The target is UPF0102 protein SAMN00808754_1232.

Target sequence: MNCGRRQKGWQGEEVAATFLKEQGYHLRERNFRCPLGEIDIVAEEGGEIVFIEVRTRSSSAFGLPQESIDFRKQNRLRRLASFYLKQRKLHGQPCRFDVVAVLLNGQGRVARIELIRGAF

Starting nanobody, numbered sequentially like the target: QVQLAETGGGLVQPGGARTLSCAASESKSLPFAMGWYRQAPGKPRELVAEITSSGSTNYGDSLKGRFTISRDNAANTVNLQMNNLAPEDTALYYCNAYYLRGYTFEDYWGQGTQVTVSS

Predicted starting complex, target first:
């Protein structure tokens, strides 16, 4: 049953994609998957290939999500990025990792967005 | 300032059909999402359907297969096709537009248009 409730990941990623385009990012791919895992969004901005992790949080306690991505997740994302660059023949292209945090209000609607450039 | 103009409400017989339409006034940018909510007397407002500027749709749980939402980005309008209407669909239907404003989002709501399904 998928009609009456927004799924956190789907809604957050569509929001992030729209936001990033308005910030001047050129989106290359969404939901890149391979045996190593998944990258939420891959884009180009400022002459770099940007790998974006989208995080969605409810505003239940203390404001904006300021939590950095833990070290194991960072390493996984780095391996995924390397795989992507090889598969798309983008070896040697400068790249970075960004985080888009999507904060939901008490009714589950998006209230604000935070962009952390070069998060790791 | 965005204003939403709803049309298409009224009295309809059970089994009948209606199309609700909503136009957003003066806008240089598309809302991230437009949609319809409804509220029957004594009940909370509930999602009927919504559609993003990219065409992704989401429907309320109790409405599968009977209602179809569509959007015309050029006309900045959203339409709700309602088929096989029943008395439980009687409600005030509100248009909603959901705009991205920098790092935040803002809701705009219509005044509501009444749909009454008489038995």
């Amino acid at each position: 049953m998928n009609c009456g409730r927004r799924q956190k990941g789907w809604q957050g990623e569509e929001v992030a994609a729209t936001f990033l385009k308005e910030q001047g990012y050129h989106l290359r791919e969404r939901n890149f998957r391979c045996p190593l895992g998944e990258i939420d969004i891959v884009a180009e901005e400022g002459g770099e290939i940007v790998f974006i992790e989208v995080r969605t949080r409810s505003s239940s306690a203390f404001g904006l999500p300021q939590e950095s991505i833990d070290f194991r997740k960072q390493n996984r994302l780095r391996r995924l990025a390397s795989f992507y660059l090889k598969q798309r023949k983008l070896h040697g292209q400068p790249c970075r990792f960004d985080v888009v945090a999507v904060l939901l209000n008490g009714q589950g609607r998006v209230a604000r967005i935070e962009l952390i450039r070069g998060a790791f | 300032q965005v204003q939403l103009a709803e049309t298409g409400g009224g009295l309809v017989q059970p089994g009948g059909a209606r199309t609700l339409s909503c136009a957003a006034s003066e806008s240089k940018s598309l809302p991230f999402a437009m949609g319809w909510y409804r509220q029957a007397p004594g009940k909370p407002r509930e999602l009927v359907a919504e559609i993003t500027s990219s065409g992704s749709t989401n429907y309320g749980d109790s409405l599968k297969g009977r209602f179809t939402i569509s959007r015309d980005n050029a006309a900045n309008t959203v339409n709700l096709q309602m088929n096989n209407l029943a008395p439980e669909d009687t409600a005030l239907y509100y248009c909603n537009a959901y705009y991205l404003r920098g790092y935040t989002f803002e809701d705009y709501w219509g005044q509501g248009t009444q749909v009454t399904v008489s038995s």

All structures and effects described here are computed predictions, and none has been confirmed by experiment.

## Mutant 1: Y59Q+T104S

The binder's Tyr59, in CDR2, has no persistent contact with the target, and Thr104, in CDR3, only grazes target Ala111 and Arg112. As far as binding the target goes, Y59Q+T104S is predicted to be neutral. Gln59 also lacks contacts and Ser104 remains marginal, which probably leaves little to gain or lose. The starting sequence remains the working design.

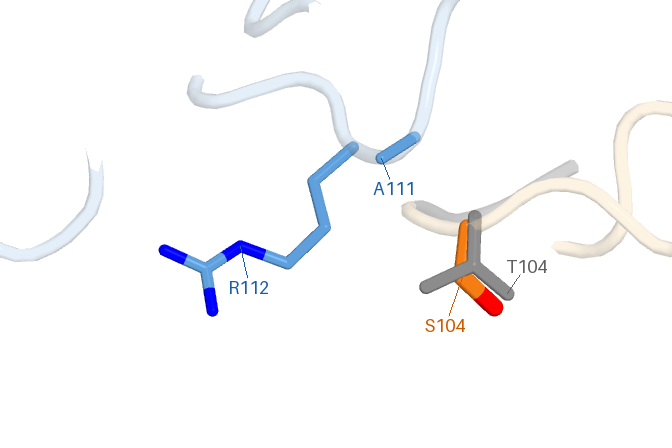
T104S beside target Ala111 and Arg112, with the old side chain in gray, the new one in orange and target residues in blue. The close-ups each come from a single predicted structure, whose polar contacts are dashed; some don't hold up in repeat predictions, and the text doesn't count them.

## Mutant 2: A33I

Ala33, in the binder's CDR1, makes no steady contact with the target. With A33I, the predicted affinity rises. Ile33 has no steady contact either, but the pose shifts. The binder's Phe32 leaves target Glu14 and gains Phe19 and Glu22, while its Thr52 trades contact with Glu14 for a hydrogen bond to target Thr18. The bulkier side chain seems to act indirectly, changing how its neighbors meet the target helix. A33I enters the working design.

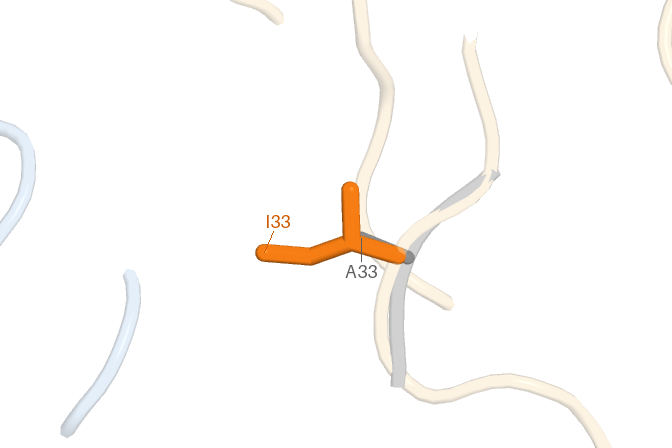
A33I, with the old binder laid onto the new pose and no target residue near enough to draw.

## Mutant 3: S56D+Y103R

In CDR2, Ser56 touches and hydrogen-bonds to target Glu14. In CDR3, Tyr103 lies against target Arg112 and forms a backbone-to-backbone hydrogen bond with Ile113. The predicted change in binding for S56D+Y103R is a large decrease. The mutant cannot be placed reliably on the target. Repulsion between Asp56 and Glu14 is a plausible cause, although the pair does not separate the two edits. Neither is kept.

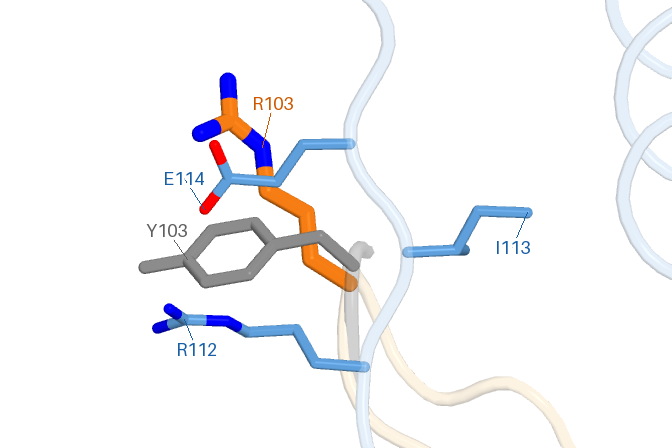
Y103R with target Arg112, Ile113 and Glu114.

## Mutant 4: F32Y

Phe32, in CDR1, rests against target Val15, Thr18, Phe19, Glu22 and Ile113. In the model, F32Y renders the binder far less sticky toward the target. No dependable binding arrangement emerges, so the contacts cannot show why one added hydroxyl is so costly in this sequence background. The working design retains Phe32.

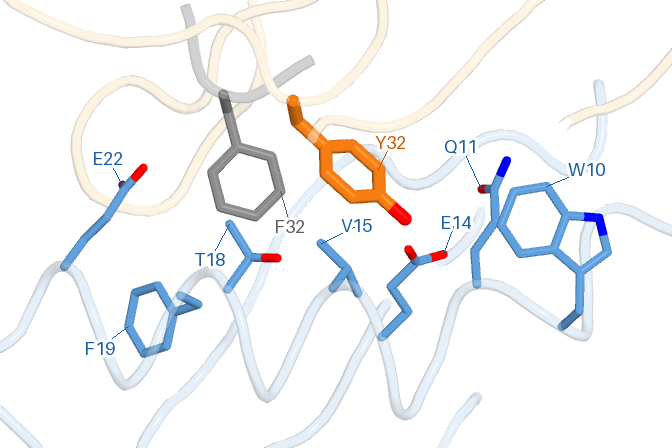
F32Y with nearby target residues, including Val15, Thr18, Phe19 and Glu22.

## Mutant 5: Y98L+T104N

Both positions lie in CDR3. Tyr98 contacts target Arg109 and Val110 and hydrogen-bonds to the Val110 backbone, while Thr104 now leans on target Arg112. In the computed complex, Y98L+T104N binds more favorably than the working design.

Leu98 only brushes Arg109 and Val110, but Asn104 hydrogen-bonds to Arg112, and the binder's Phe105 gains a backbone-to-backbone hydrogen bond with target Ala111. Binder Thr52 and Ser54 lose their interactions with Thr18, and Tyr103 loses Arg112. Closer pairing of CDR3 with the target strand may outweigh these losses, though neither edit can be credited alone. Both are carried forward.

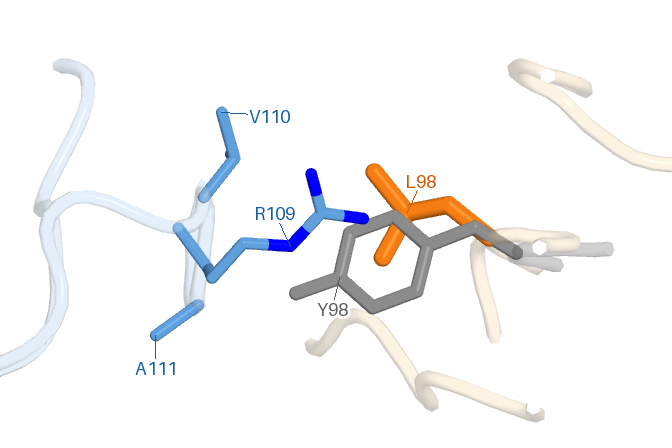
Y98L with target Arg109, Val110 and Ala111.

## Mutant 6: F32Y

In the updated working design, Phe32 contacts target Val15, Thr18, Phe19 and Glu22. With F32Y in this background, binding is expected to increase. Tyr32 keeps all of these contacts and adds a hydrogen bond to Glu22, while the binder's Ser53 loses its own bond to that residue. Binder Ile33 now reaches target Gln11, and Glu50 and Thr52 reach target Trp10.

Tyrosine appears to suit a site with a nonpolar floor and an acidic rim. The same edit fared very badly in mutant 4, so its predicted benefit seems to depend on the intervening CDR3 edits. F32Y joins the working design.

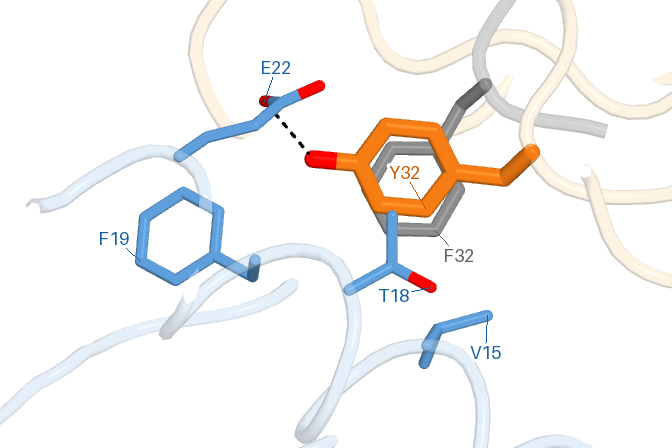
F32Y with target Val15, Thr18, Phe19 and Glu22.

## Mutant 7: S53F+N58S

In CDR2, Ser53 makes slight contact with target Thr18, and Asn58 sits against target Trp10. For binding, S53F+N58S is predicted to be strongly detrimental. Phe53 still only skims Thr18 and Ser58 still meets Trp10, so the contacts do not explain the size of the loss. Both edits are dropped.

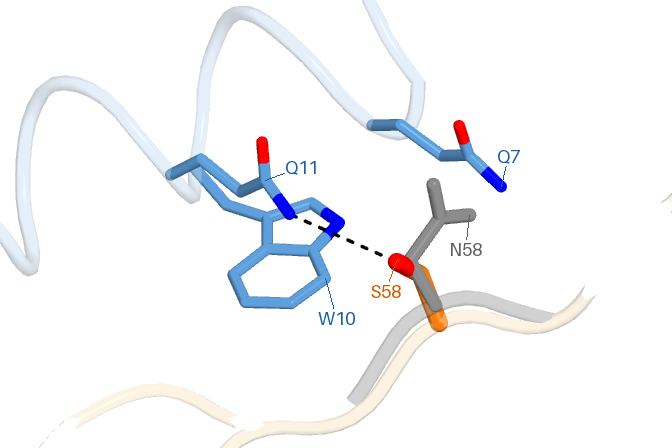
N58S with target Gln7, Trp10 and Gln11, the old binder laid onto the new pose.

## Mutant 8: S53F

Here the binder's Ser53, at the fringe of target Thr18, is replaced alone. With S53F, the computed affinity falls. Phe53 finds no stable partner on the target, so the ring probably adds bulk without useful burial. The loss is smaller than in mutant 7, suggesting that N58S also did harm there. Ser53 stays.

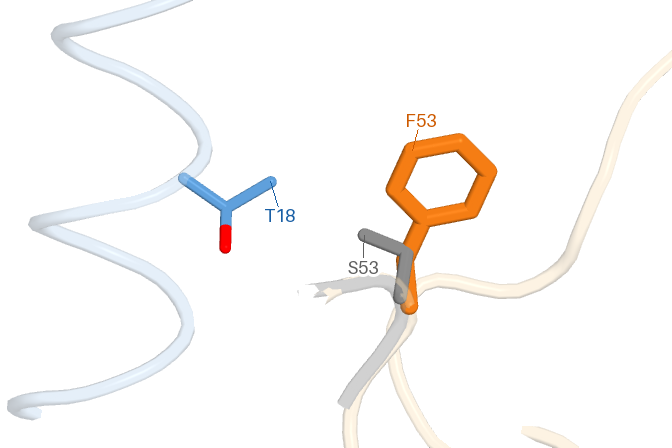
S53F with target Thr18.

## Mutant 9: S56T

The binder's Ser56 donates a hydrogen bond to target Glu14. The modelled effect of S56T on binding is a decrease. Thr56 touches target Trp10 and Glu14, but the hydrogen bond is gone. Its extra methyl group may turn the hydroxyl away from the carboxylate, and the added surface contact apparently does not compensate. The edit is not adopted.

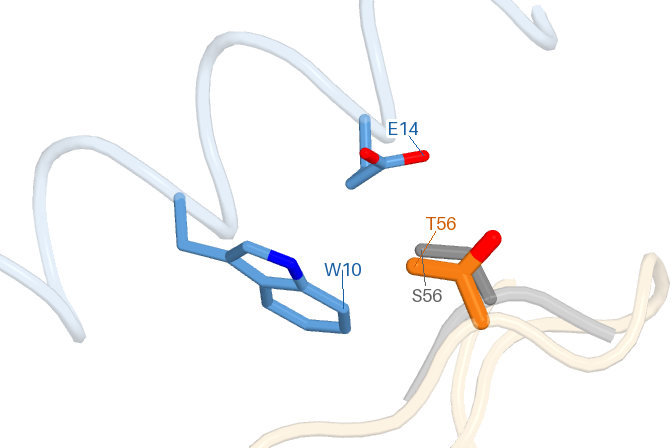
S56T with target Trp10 and Glu14.

## Mutant 10: G55L

Gly55, in CDR2, has no lasting contact with the target. G55L is predicted to leave the binder about as sticky as before. Leu55 makes no lasting contact either, and a hydrophobic side chain presumably offers little where it has nothing to cover. The working design is unchanged.

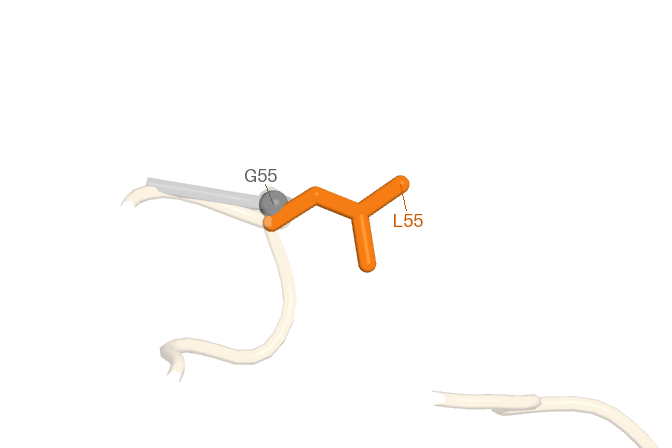
G55L, with no target residue close enough to be drawn.

## Mutant 11: Y32F+F105L

The binder's Tyr32 covers target Val15, Thr18, Phe19 and Glu22 and hydrogen-bonds to Glu22. Its Phe105 spans Val15 and the stretch from Val110 to Ile113, with a backbone bond to Ala111. In the modelled complex, Y32F+F105L binds less favorably than the working design.

Phe32 gains Ile113 but cannot bond to Glu22, and Leu105 loses Val15. Binder Thr52 moves from Glu14 to Thr18, Ser53 regains its bond to Glu22, and Ile33 and Leu98 lose Gln11 and Val110, respectively. Either the missing hydroxyl or the smaller side chain at 105 could be responsible. Neither edit is retained.

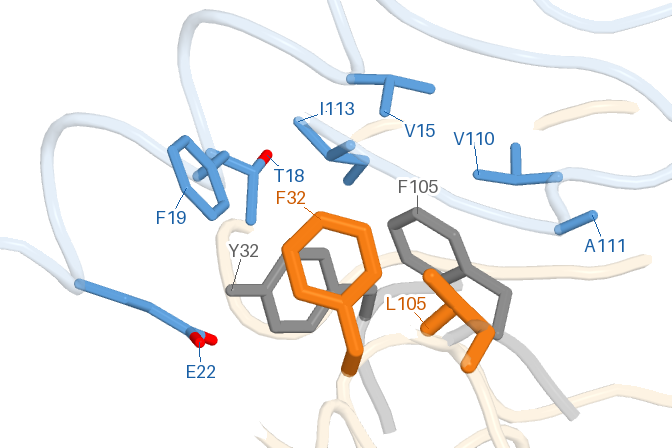
Y32F+F105L with target residues including Val15, Phe19, Glu22, Val110 and Ile113.

## Mutant 12: S56N

This edit again replaces Ser56, the CDR2 hydrogen-bond partner of target Glu14. With S56N, binding is expected to stay level with the working design. Asn56 preserves the bond through its amide. Taken with the threonine and aspartate mutants, this suggests that the position needs an uncharged donor able to point toward Glu14. Ser56 is kept.

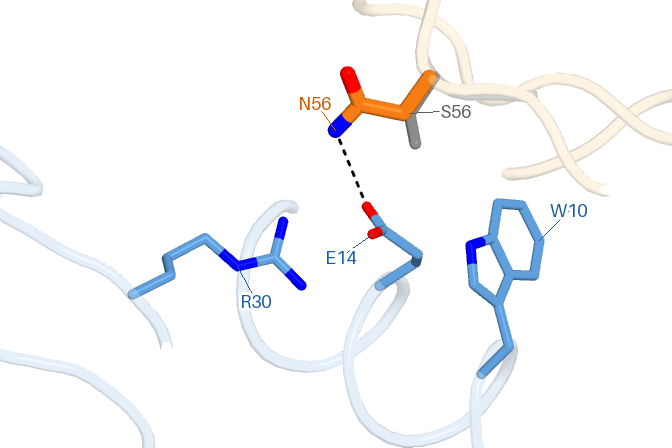
S56N with target Trp10, Glu14 and Arg30.

## Mutant 13: N96W

Asn96, at the base of CDR3, hydrogen-bonds to target Arg109. As far as binding goes, N96W is computed to be severely detrimental. The prediction does not settle on a trustworthy complex. Tryptophan removes the amide oxygen that can accept a bond from arginine, and its bulk probably crowds a site where binder Tyr37 and Asp107 also engage Arg109 in the starting design. Asn96 remains.

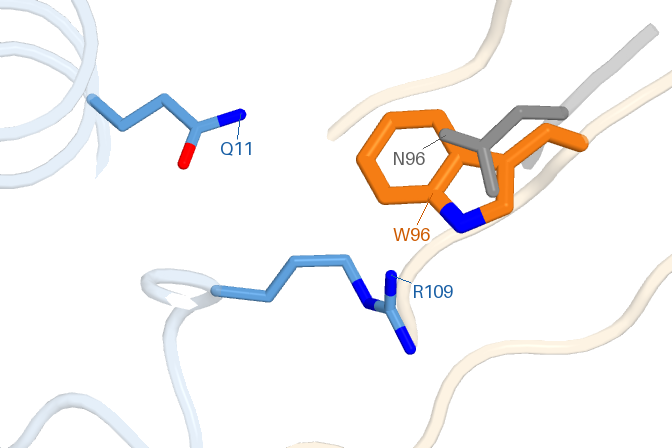
N96W with target Gln11 and Arg109.

## Mutant 14: Y103R

The binder's Tyr103 now contacts target Phe19 and pairs its backbone with that of Ile113. With Y103R, the predicted affinity stays roughly where it was. Arg103 keeps both interactions and also lies along Arg112 and Ile113. The backbone bond needs no particular side chain, and arginine's aliphatic stem may stand in for the ring. This tolerance points to S56D as the likelier problem in mutant 3, although the background differed. Y103R is not carried forward.

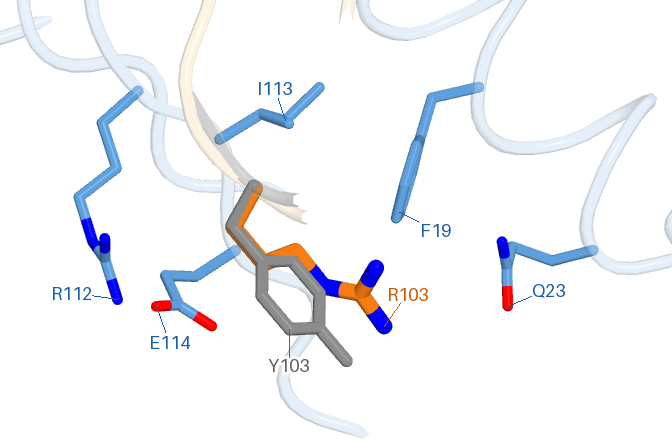
Y103R with target Phe19, Gln23, Arg112, Ile113 and Glu114.

## Mutant 15: L98N

Leu98, in CDR3, sits against target Val110. The predicted result of L98N is a steep drop in binding. The mutant has no well-defined placement on the target. Both tyrosine and leucine can offer Val110 a nonpolar surface, whereas a small polar amide probably loses water there without a suitable partner in return. Leu98 stays in the working design.

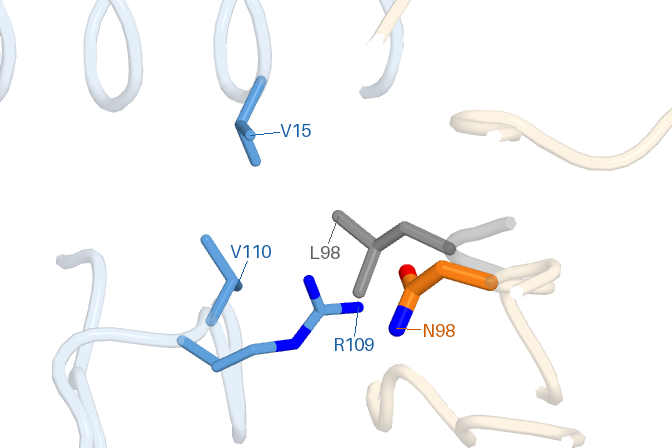
L98N with target Val15, Arg109 and Val110.

## Mutant 16: F105L

The binder's Phe105 bridges Val15 on the target helix and Val110, Ala111, Arg112 and Ile113 on the adjoining loop and strand. In the model, F105L makes the binder less sticky toward the target. Leu105 retains these partners and the backbone bond to Ala111, but binder Leu98 loses Val110 and Leu100 loses Ile113. The larger ring may help hold the surrounding hydrophobic cluster together. F105L alone could therefore account for the loss in mutant 11, and it is discarded.

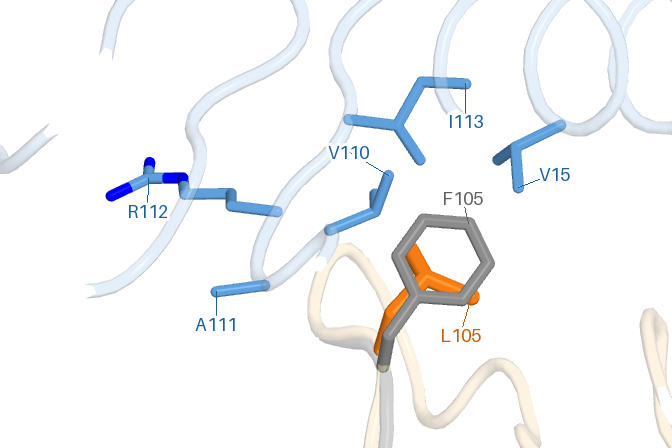
F105L with target Val15, Val110, Ala111, Arg112 and Ile113.

## Mutant 17: E50D

Glu50, in CDR2, lies against target Trp10 and hydrogen-bonds to Gln11. In the computed complex, E50D binds far less favorably than the working design. Asp50 keeps the bond to Gln11 but no longer reaches Trp10. Binder Thr52 also loses Trp10, while Ser56 gains contact with Glu14. Since the charge is unchanged, glutamate's extra methylene likely matters by letting one side chain serve both target residues. Glu50 is retained.

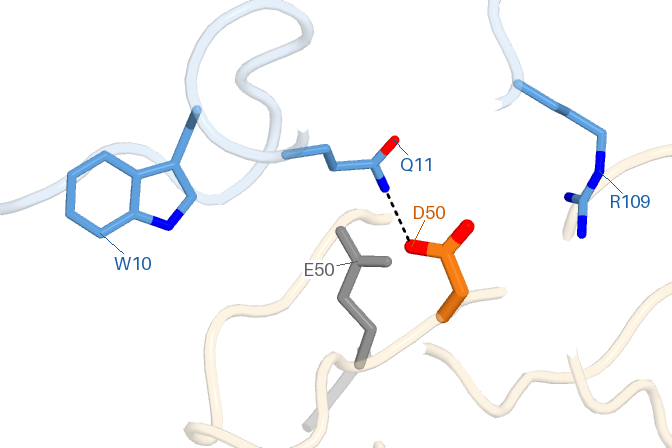
E50D with target Trp10, Gln11 and Arg109.

## Mutant 18: F105Y+D107L

In CDR3, Phe105 contacts target Val15 and Val110 through Ile113, and Asp107 forms a salt bridge with target Arg109. With F105Y+D107L, binding is expected to decrease sharply. No reliable complex is obtained. Leucine cannot form the salt bridge, and tyrosine may push a hydroxyl into a largely nonpolar site, but their shares of the loss are unresolved. Both edits are set aside.

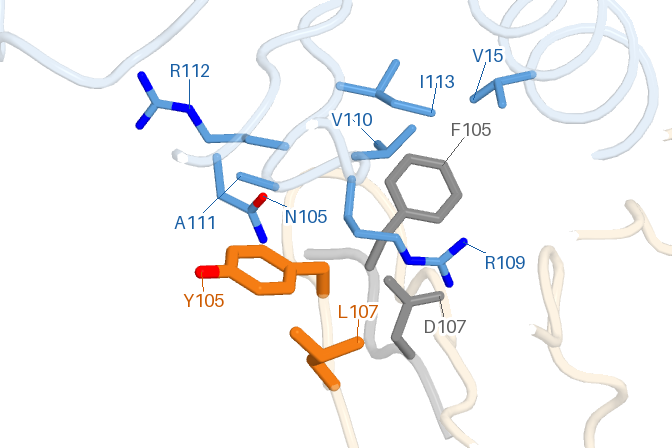
F105Y+D107L with target Val15, Asn105 and Arg109 through Ile113.

## Mutant 19: S54G

Ser54, in CDR2, has only glancing contact with target Lys21. For binding, S54G is predicted to be neutral. Gly54 has no steady contact, suggesting that the serine contributes little at this edge of the interface. The working design keeps Ser54.

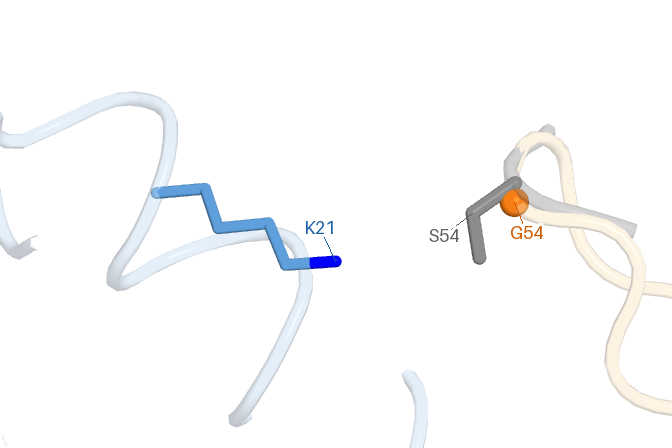
S54G with target Lys21.

## Final design and target preferences

The best design overall is mutant 6, which carries F32Y+A33I+Y98L+T104N. Its interface is modelled with confidence, and it is predicted to bind far better than the starting nanobody.

Final sequence: QVQLAETGGGLVQPGGARTLSCAASESKSLPYIMGWYRQAPGKPRELVAEITSSGSTNYGDSLKGRFTISRDNAANTVNLQMNNLAPEDTALYYCNALYLRGYNFEDYWGQGTQVTVSS

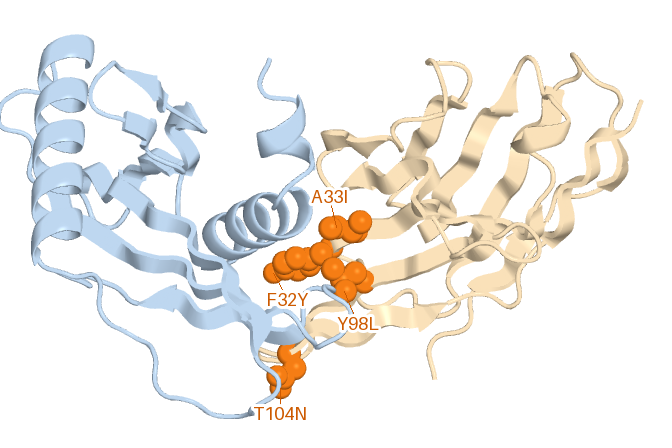
The whole final complex, with the target in pale blue, the binder in pale orange and side chains that differ from the start as orange spheres.

The predictions favor a binder that covers the target's hydrophobic patch of Val15, Phe19, Val110 and Ile113. Binder Phe105 does this better than leucine, supported by nonpolar Leu98 and Leu100. Tyr32 adds a ring against the helix and a hydroxyl for Glu22, but is favored only with the CDR3 edits in place. Binder positions 103 and 105 pair their backbones with target Ile113 and Ala111, and 103 accepts either tyrosine or arginine.

Around this patch, the predictions favor polar groups of the right reach. Target Arg109 takes hydrogen bonds from binder Tyr37 and Asn96, a salt bridge from Asp107 and contact from Trp109. Target Glu14 prefers serine or asparagine at binder position 56. Target Trp10 and Gln11 are met by Ile33 and the full length of Glu50, with Thr52 and Asn58 also against Trp10.

The predictions argue against bulky rings at binder positions 53 and 96, a small polar residue at 98, shorter side chains at 50 and 105, and threonine at 56. An acid at 56 and loss of the acid at 107 are also suspect, though each appears only in a pair. The edits tried at the peripheral positions 54, 55 and 59 make little predicted difference.